# A minibinder against peptide deformylase

The target was peptide deformylase from Bacteroidota: MAVLEVIKMGNPLLRKVSEAVDIDEIKSDDFQGFVDDLIATMRNKSGVGIAAPQVGVLKRVFTMEAKKNERYPDKKSFPLSVVINPRIETLSDEMVDSWEGCLSIPGIRGRLKRYKTVKLSGYDIKGNRFEKVLDDFSAIVAQHELDHLNGVLLIDRMPSMETLSFQEEYDTYWNV

The starting binder was: SYWEELFRPYFNDPEGAYARAKELQRQVLAALAAGDTARERRLAEESRQLRRTVKAHGLDLSKMENGQYEF

Predicted starting complex, target first:
Amino acid sequence: MAVLEVIKMGNPLLRKVSEAVDIDEIKSDDFQGFVDDLIATMRNKSGVGIAAPQVGVLKRVFTMEAKKNERYPDKKSFPLSVVINPRIETLSDEMVDSWEGCLSIPGIRGRLKRYKTVKLSGYDIKGNRFEKVLDDFSAIVAQHELDHLNGVLLIDRMPSMETLSFQEEYDTYWNV
Amino acid sequence: SYWEELFRPYFNDPEGAYARAKELQRQVLAALAAGDTARERRLAEESRQLRRTVKAHGLDLSKMENGQYEF
Repeated sequence: MAVLEVIKMGNPLLRKVSEAVDIDEIKSDDFQGFVDDLIATMRNKSGVGIAAPQVGVLKRVFTMEAKKNERYPDKKSFPLSVVINPRIETLSDEMVDSWEGCLSIPGIRGRLKRYKTVKLSGYDIKGNRFEKVLDDFSAIVAQHELDHLNGVLLIDRMPSMETLSFQEEYDTYWNV
Repeated sequence: SYWEELFRPYFNDPEGAYARAKELQRQVLAALAAGDTARERRLAEESRQLRRTVKAHGLDLSKMENGQYEF
């Protein structure tokens, strides 16, 4: 289990469309080991999500996890999910503002809109198909990670560049 | 340095450092709303220096923030 290098915006691999994972490949030792490395990388970097292209692997898989914060026990959390060949279906037109950062765009934040409620489907790490309704925070994370599989970065979703901020400016003026 | 001396009491006080950072942010936003440019600039610099200084001594206040995530 290894922490992989996270590639950054400007690397052309982040703009490519990732390839579907062959379902028969899921149970292979190589794919299982890669997913373990992806999870380890997400956790090491303190991310709530990571997509395979962010480590230079153009496969349609991402992971997401938000651990409970002991300081803020009512803070939203969700268990680890490995999502292979994901699909997202919006369940309403309602959108919410999201202040997002990205492991591949270090030290920068932006405000954009995401669908509030989605149905996420795909295959899990055991090769079983699943569907799950996500709302608010987990819905936002899943949409962010799926965008990576399609070569889309958060900056592409911003309605304007007005809120694009370096971390210190975000901390000073926006993180209220 | 000046900032290290000013913020030395916070190096082993994560809760106090975080409370000071949120109070400074509140004051920055109030100065902005009042159009008090000189006050805003001074408070914003102090806010940045607090976070930088305690981070250089092993305390990353961003990890205490609710809602600050990497996707």

Every structure and every change in binding here was computed, not measured.

## The helical face

We began with E15R+Q25E+E40L. In the binder's second and third helices, Glu15 formed a salt bridge with target Arg71, Gln25 hydrogen-bonded to the target backbone at Asp171 and Asn175, and Glu40 bonded to target Tyr173. The predicted interface was far worse than that of the starting design, our first reference. No reliable pose emerged. Two facing arginines may have repelled each other, but the three substitutions could not be separated.

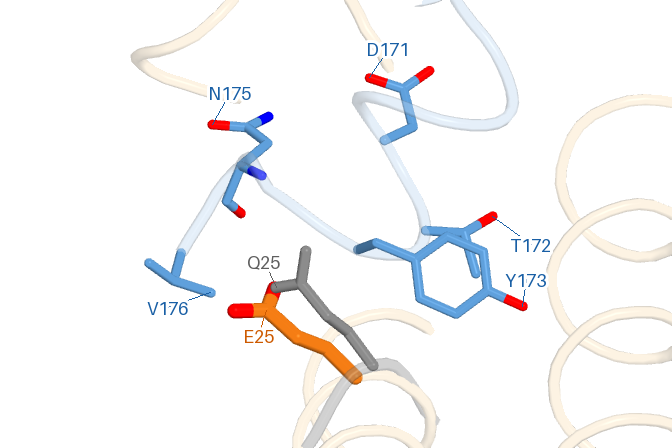
Q25E, laid onto the reference pose near target Asp171 and Asn175, with the old side chain gray, the new one orange and target residues blue. Here and below, any dashes link polar atoms that lie close in one sampled model; the discussion ignores those that don't recur across predictions.

Next came Y18W+Q25L+E70T. Besides Gln25, this replaced second-helix Tyr18, which touched target Arg71 and Tyr72, and Glu70 in the binder's tail loop, which paired with target Arg109. Predicted affinity fell sharply. Trp18 only grazed target Asn175, Leu25 traded hydrogen bonds for packing, and Thr70 held Arg109 by a hydrogen bond alone. The lost polar contacts probably added up.

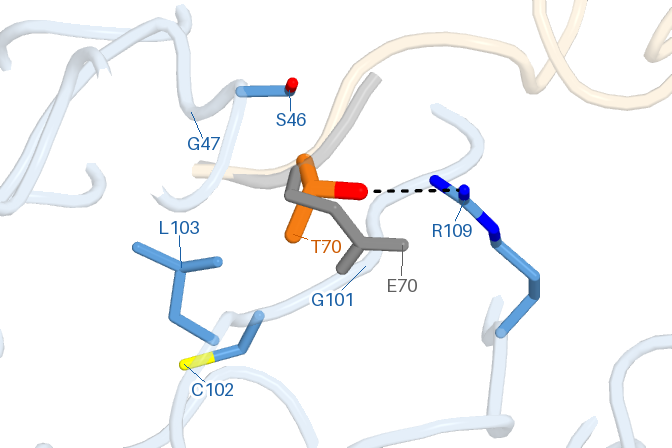
E70T beside target Cys102, Leu103 and Arg109.

Q25D+A44S+N66H changed Gln25 again, along with third-helix Ala44, which brushed target Thr172 and Tyr173, and loop Asn66, which rested on target Tyr72 and Lys75. If tested, this variant was expected to trail the reference. Asp25 lay against Thr172 without the backbone bonds, while Ser44 and His66 made only glancing contact. Aspartate lacks glutamine's hydrogen-bond donor, which may have contributed.

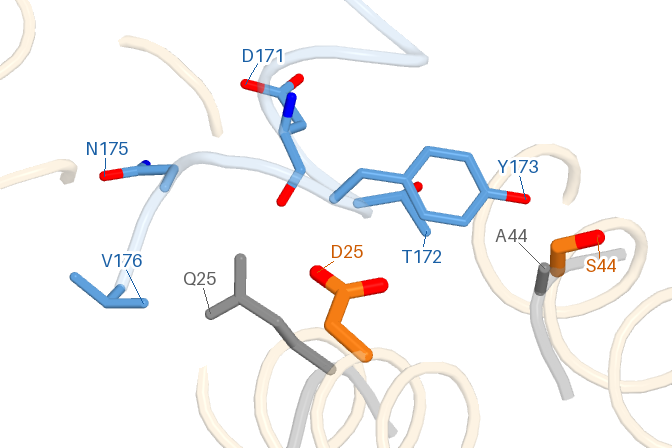
Q25D and A44S near target Thr172 and Tyr173.

E40V+R51P+R52E altered the third helix, where Glu40 held target Tyr173, Arg51 leaned on target Asp171, and Arg52 paired with target Glu168. With these introduced, we saw much looser predicted binding, and no dependable pose. Proline could have disrupted the helix, and Glu52 would have faced another acid.

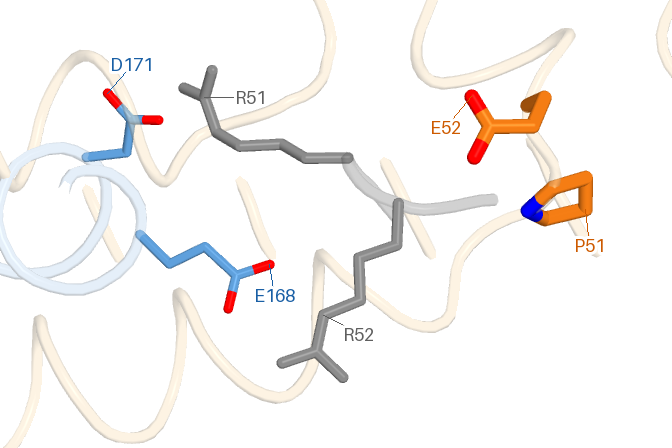
R51P and R52E, laid onto the reference pose near target Glu168 and Asp171.

R48K changed one residue on that helix, an arginine salt-bridged to target Glu169. The modelled interface was better, and this variant became the reference. Lys48 kept the bridge and also packed against target Glu168. Its slimmer side chain may have fitted the acidic patch more comfortably while supplying the same charge.

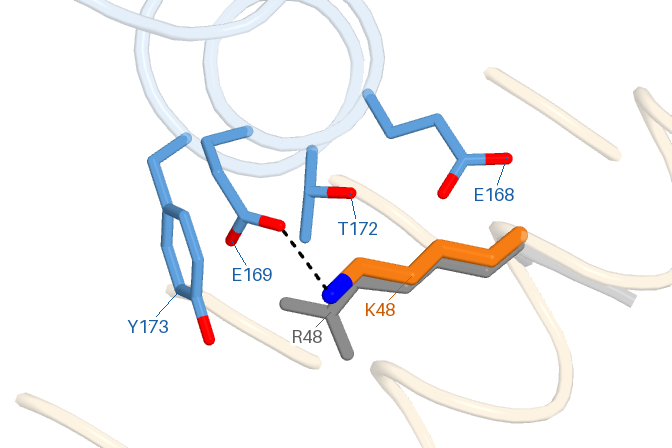
R48K beside target Glu168 and Glu169.

## The tail and the hydrophobic pocket

Y69Q+E70I+F71Q rewrote the binder's tip. Tyr69 lay on target Val48 and Phe137, Glu70 paired with target Arg109, and Phe71 occupied a target pocket lined by Phe137, Ile140, Val141 and His144. Predicted affinity was roughly retained, and the reference stayed. The pose shifted: Ile70 took over the pocket and the backbone bond to target Gly101, leaving Gln71 with little contact. One hydrophobic side chain had apparently stood in for another.

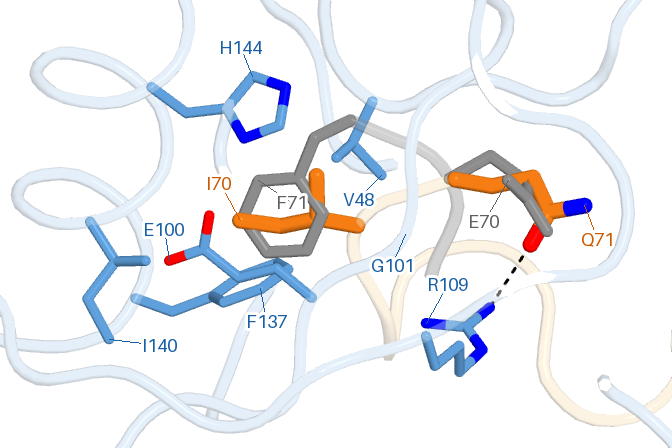
E70I and F71Q near target Phe137, Ile140 and His144.

Y69Q+F71Q replaced the same two aromatics at the pocket but kept Glu70. In a test, it was expected to finish behind the reference. Gln69 touched target Val48, Gln71 hydrogen-bonded to target His144 but missed Phe137 and Ile140, and binder Glu70 lost its salt bridge. Only Ile70 distinguished the previous variant from this one, supporting the idea that it had made up for lost nonpolar contact.

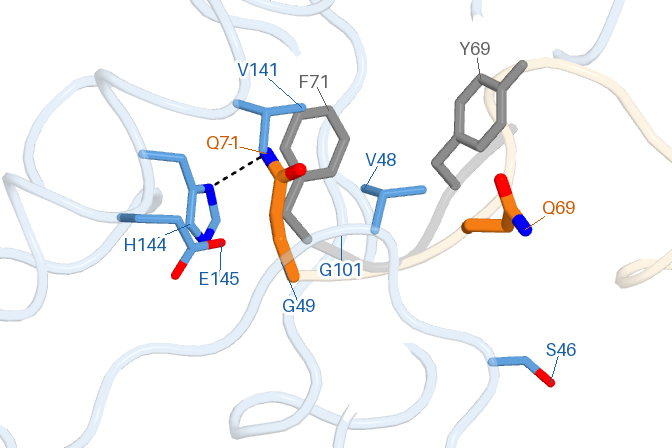
Y69Q and F71Q near target Val48, Val141 and His144.

E65Y+Y69F+F71Q combined changes to those aromatics with one at binder loop Glu65, which hydrogen-bonded to target Asn175. Introducing them loosened the computed binding. Tyr65 engaged target Tyr72 and Phe69 stayed on target Phe137, but Gln71 again covered only part of the pocket. A polar amide there was a plausible liability, though it was never tried alone.

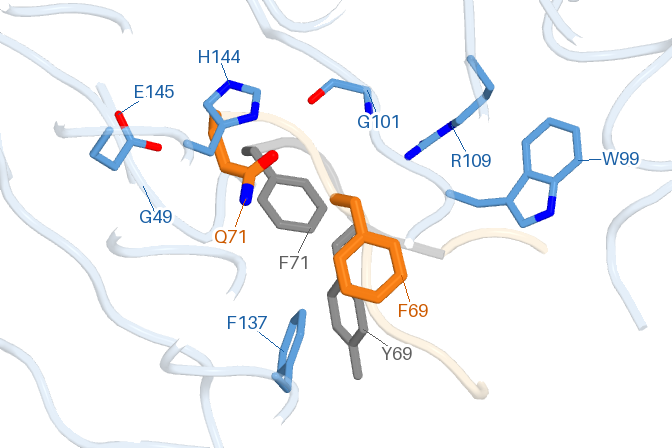
Y69F and F71Q near target Phe137 and His144.

## Around the target's C-terminal end

S47E replaced a third-helix serine that scarcely reached target Thr172. The predicted interface was far worse than the reference's. Glu47 gained a hydrogen bond to Thr172, while binder Gln25 lost its packing on target Val176 and binder Glu65 came close to target Asp171. Extra negative charge near an acidic surface may have hurt, but the contacts did not explain so large a drop.

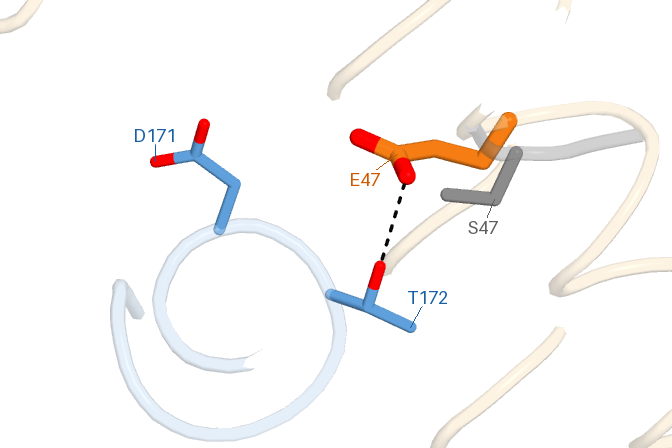
S47E beside target Asp171 and Thr172.

Q25V+R51H replaced Gln25, bonded to the target backbone at Asp171 and Asn175, and Arg51, resting on Asp171. Predicted affinity diminished. Val25 packed along target Thr172, Tyr173, Asn175 and Val176, and His51 remained on Asp171. Binder Lys22 and Glu65 also lost bonds to Asn175, so in this pose the new packing perhaps did not repay the missing hydrogen bonds.

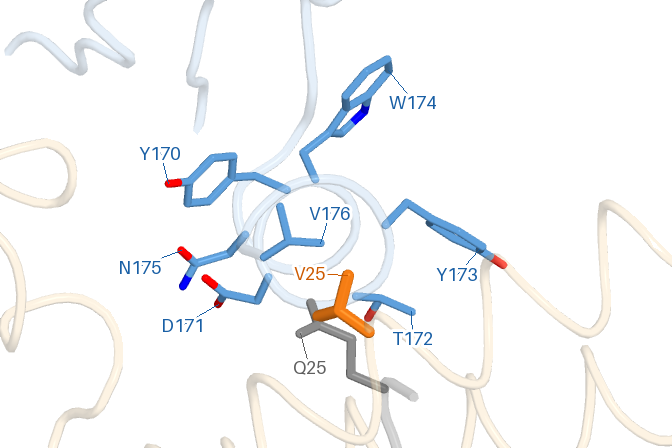
Q25V beside target residues Tyr170 through Val176.

E65V changed only the loop glutamate that bonded to target Asn175. If tested, it was expected to fall behind the reference. Val65 found no stable contact with the target, so the substitution seemingly gave up a hydrogen bond for little return.

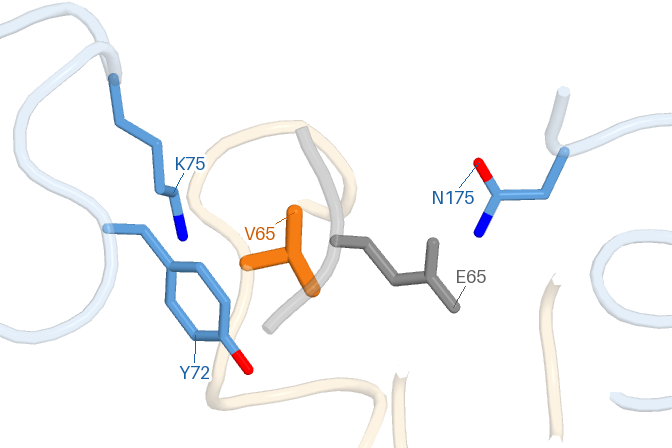
E65V near target Tyr72, Lys75 and Asn175.

Q25V+R51H+E65P took on all three of those positions, whose old residues touched target Asp171, Asn175 and Val176. With these introduced, we saw tighter predicted binding, and the variant became the reference. Val25 and His51 packed as they had without proline, but the pose shifted, and Pro65 lay on target Tyr72 with a backbone bond to target Asn69. Since Q25V+R51H alone had lost ground, proline made the difference in this background, possibly by restricting the loop to a favorable shape.

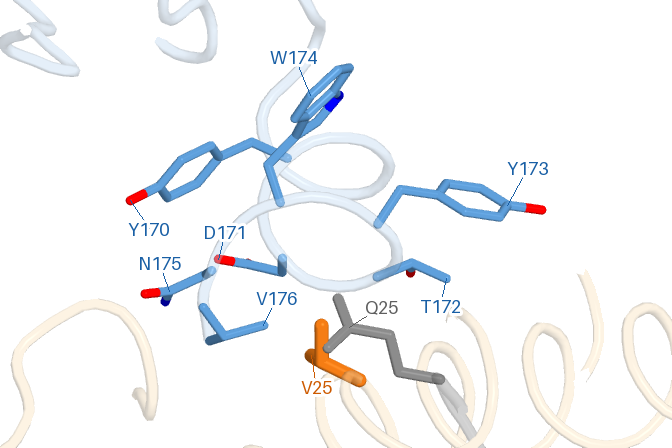
Q25V among target Thr172, Tyr173, Asn175 and Val176.

## The loop and its tip

K63R replaced a loop lysine that now both hydrogen-bonded to and packed against target Ser46. The modelled interface was worse than the reference's. Arg63 kept only the hydrogen bond. Binder Asn66 and Gln68 lost bonds to the target backbone at Lys67 and Glu65, although the tip gained others. The broader guanidinium group may have nudged the loop out of place.

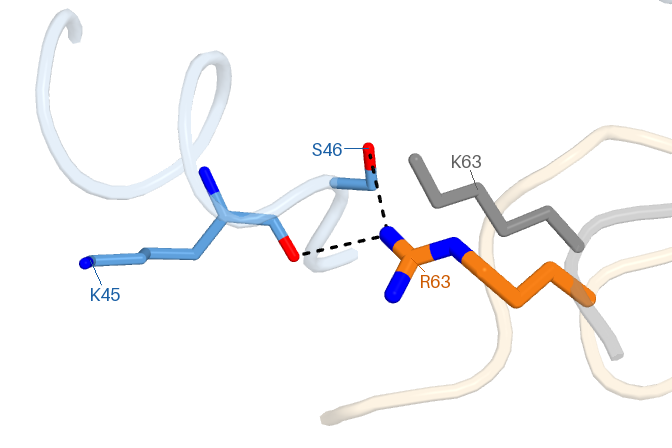
K63R beside target Lys45 and Ser46.

L29I+F71V changed second-helix Leu29, which skimmed target Tyr173 and Val176, and Phe71, which spread across the pocket. Predicted affinity improved, and we carried both substitutions forward. Ile29 remained peripheral. Val71 packed on target Val141 and His144 and recovered the backbone bond to target Gly101. A smaller nonpolar side chain may have let the main chain settle, though neither substitution was isolated.

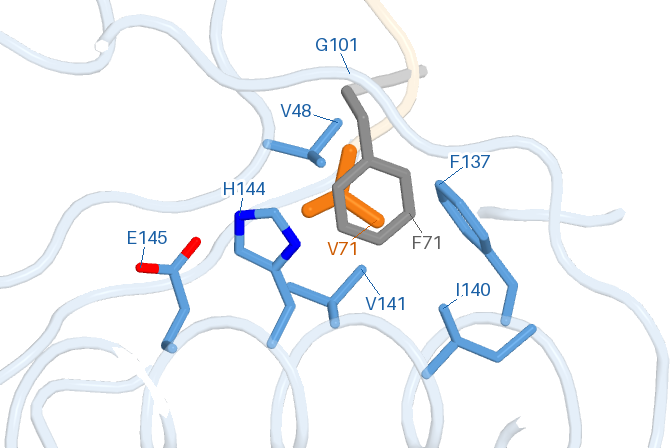
F71V among target Gly101, Val141 and His144.

## The helices and their loop partners

I29F+K48E+K63R replaced the peripheral Ile29, the Lys48 paired with target Glu169, and the Lys63 bonded to target Ser46. In a test, it was expected to land far behind the reference. No trustworthy pose was found. Reversing the charge beside target Glu168 and Glu169 was a likely culprit, but K63R had already been unfavorable alone.

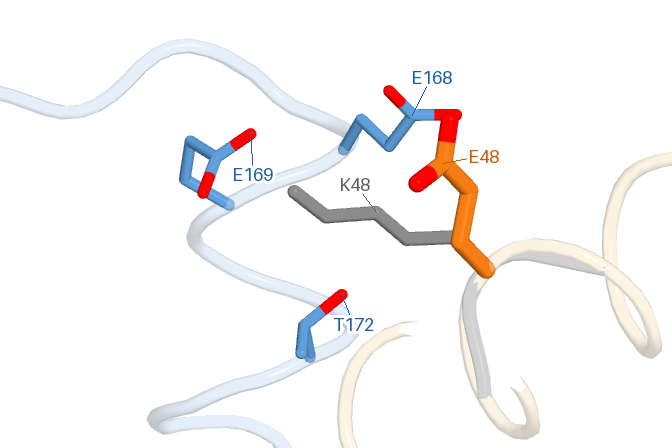
K48E, laid onto the reference pose near target Glu168, Glu169 and Thr172.

V25R+H51R+Y69N replaced Val25 on the target's last few residues, His51 on target Asp171, and Tyr69 on target Ser46. Introducing them gave much looser computed binding. Arg25 packed broadly, Arg51 formed a salt bridge with Asp171, and Asn69 added bonds to the target backbone. Yet binder Lys22 lost its hydrogen bonds to target Asn175 and Val176, perhaps displaced by a bulky neighbor of like charge.

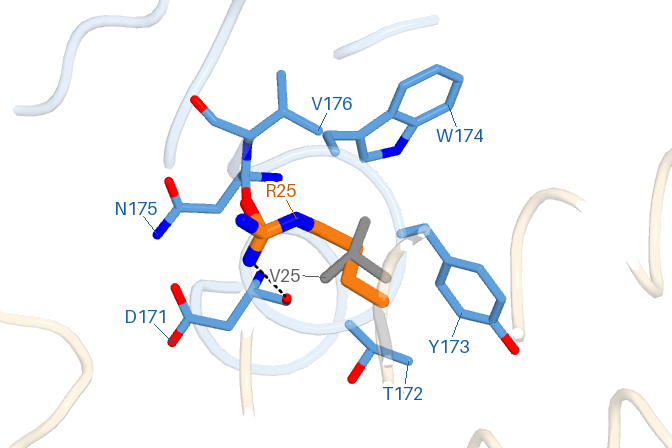
V25R beside target residues Asp171 through Val176.

K22P replaced that same second-helix lysine, which gripped target Asn175 and Val176. The predicted interface was far worse than the reference's, and the binder could not be placed with confidence. Proline cannot make those bonds and tends to distort helices, so either effect could have been responsible.

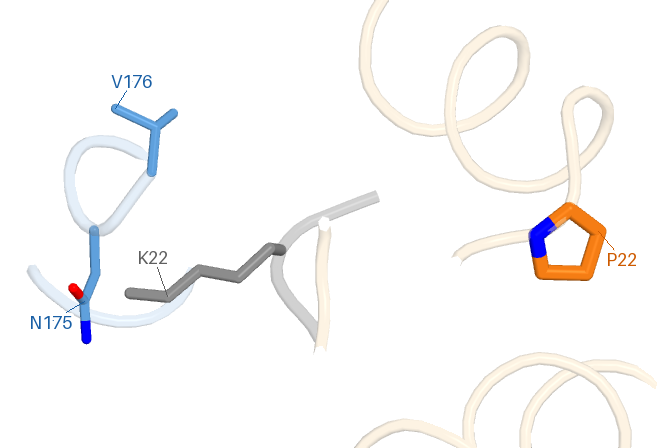
K22P, laid onto the reference pose near target Asn175 and Val176.

V25Q+I29L+E70I restored two starting residues facing the target's C-terminal end and replaced Glu70, now salt-bridged to target Lys76. Predicted affinity dropped steeply. Gln25 regained its bonds to the target backbone and Leu29 met target Tyr173, but binder Lys22 lost much of its grip. Ile70 touched target Phe137 without taking over the pocket as it had earlier. Losing the salt bridge and the Lys22 contacts probably outweighed the gains.

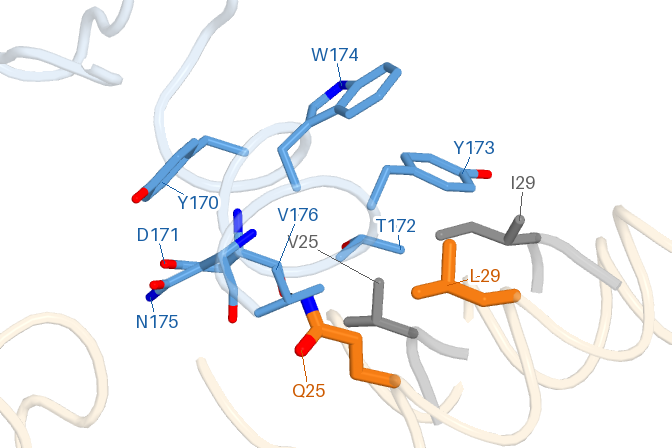
V25Q and I29L near target Asp171, Tyr173, Asn175 and Val176.

## The whole interface

The best design carried Q25V+L29I+R48K+R51H+E65P+F71V and was predicted to bind far better than the start, with a confidently modelled interface.

Its sequence was: SYWEELFRPYFNDPEGAYARAKELVRQVIAALAAGDTARERRLAEESKQLHRTVKAHGLDLSKMPNGQYEV

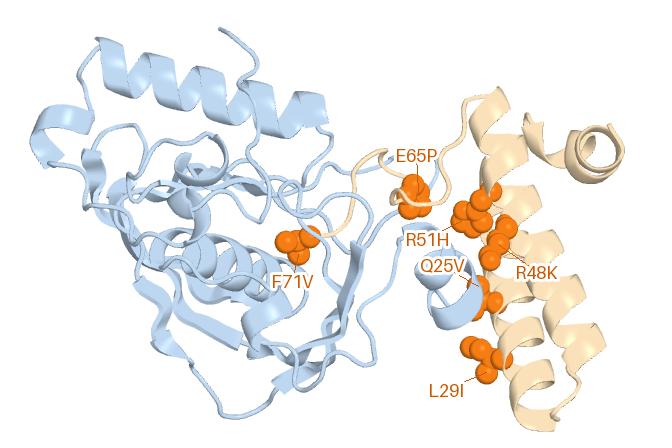
The final complex, with the target pale blue, the binder pale orange and side chains that differ from the start as orange spheres.

So what did this target want? On the third helix, the predictions favored positive charge, with binder Lys48 and Arg52 facing target Glu169 and Glu168. On the second, they favored Lys22 bonded to target Asn175 and Val176, with a compact Val25 beside it once Pro65 was present. Binder Val28, Leu32 and Glu40 held target Tyr173.

In the loop, they favored lysine over arginine at 63, and proline at 65 against target Tyr72. The tip did best with a nonpolar side chain near target Val141 and His144 and a backbone bond to target Gly101. Valine at 71 sufficed, with binder Glu70 paired to target Lys76.

The predictions argued against new acids facing the target's acidic helix, prolines within the binder's helices, glutamine as the pocket's occupant, and changes that loosened binder Lys22, even when they added contacts elsewhere.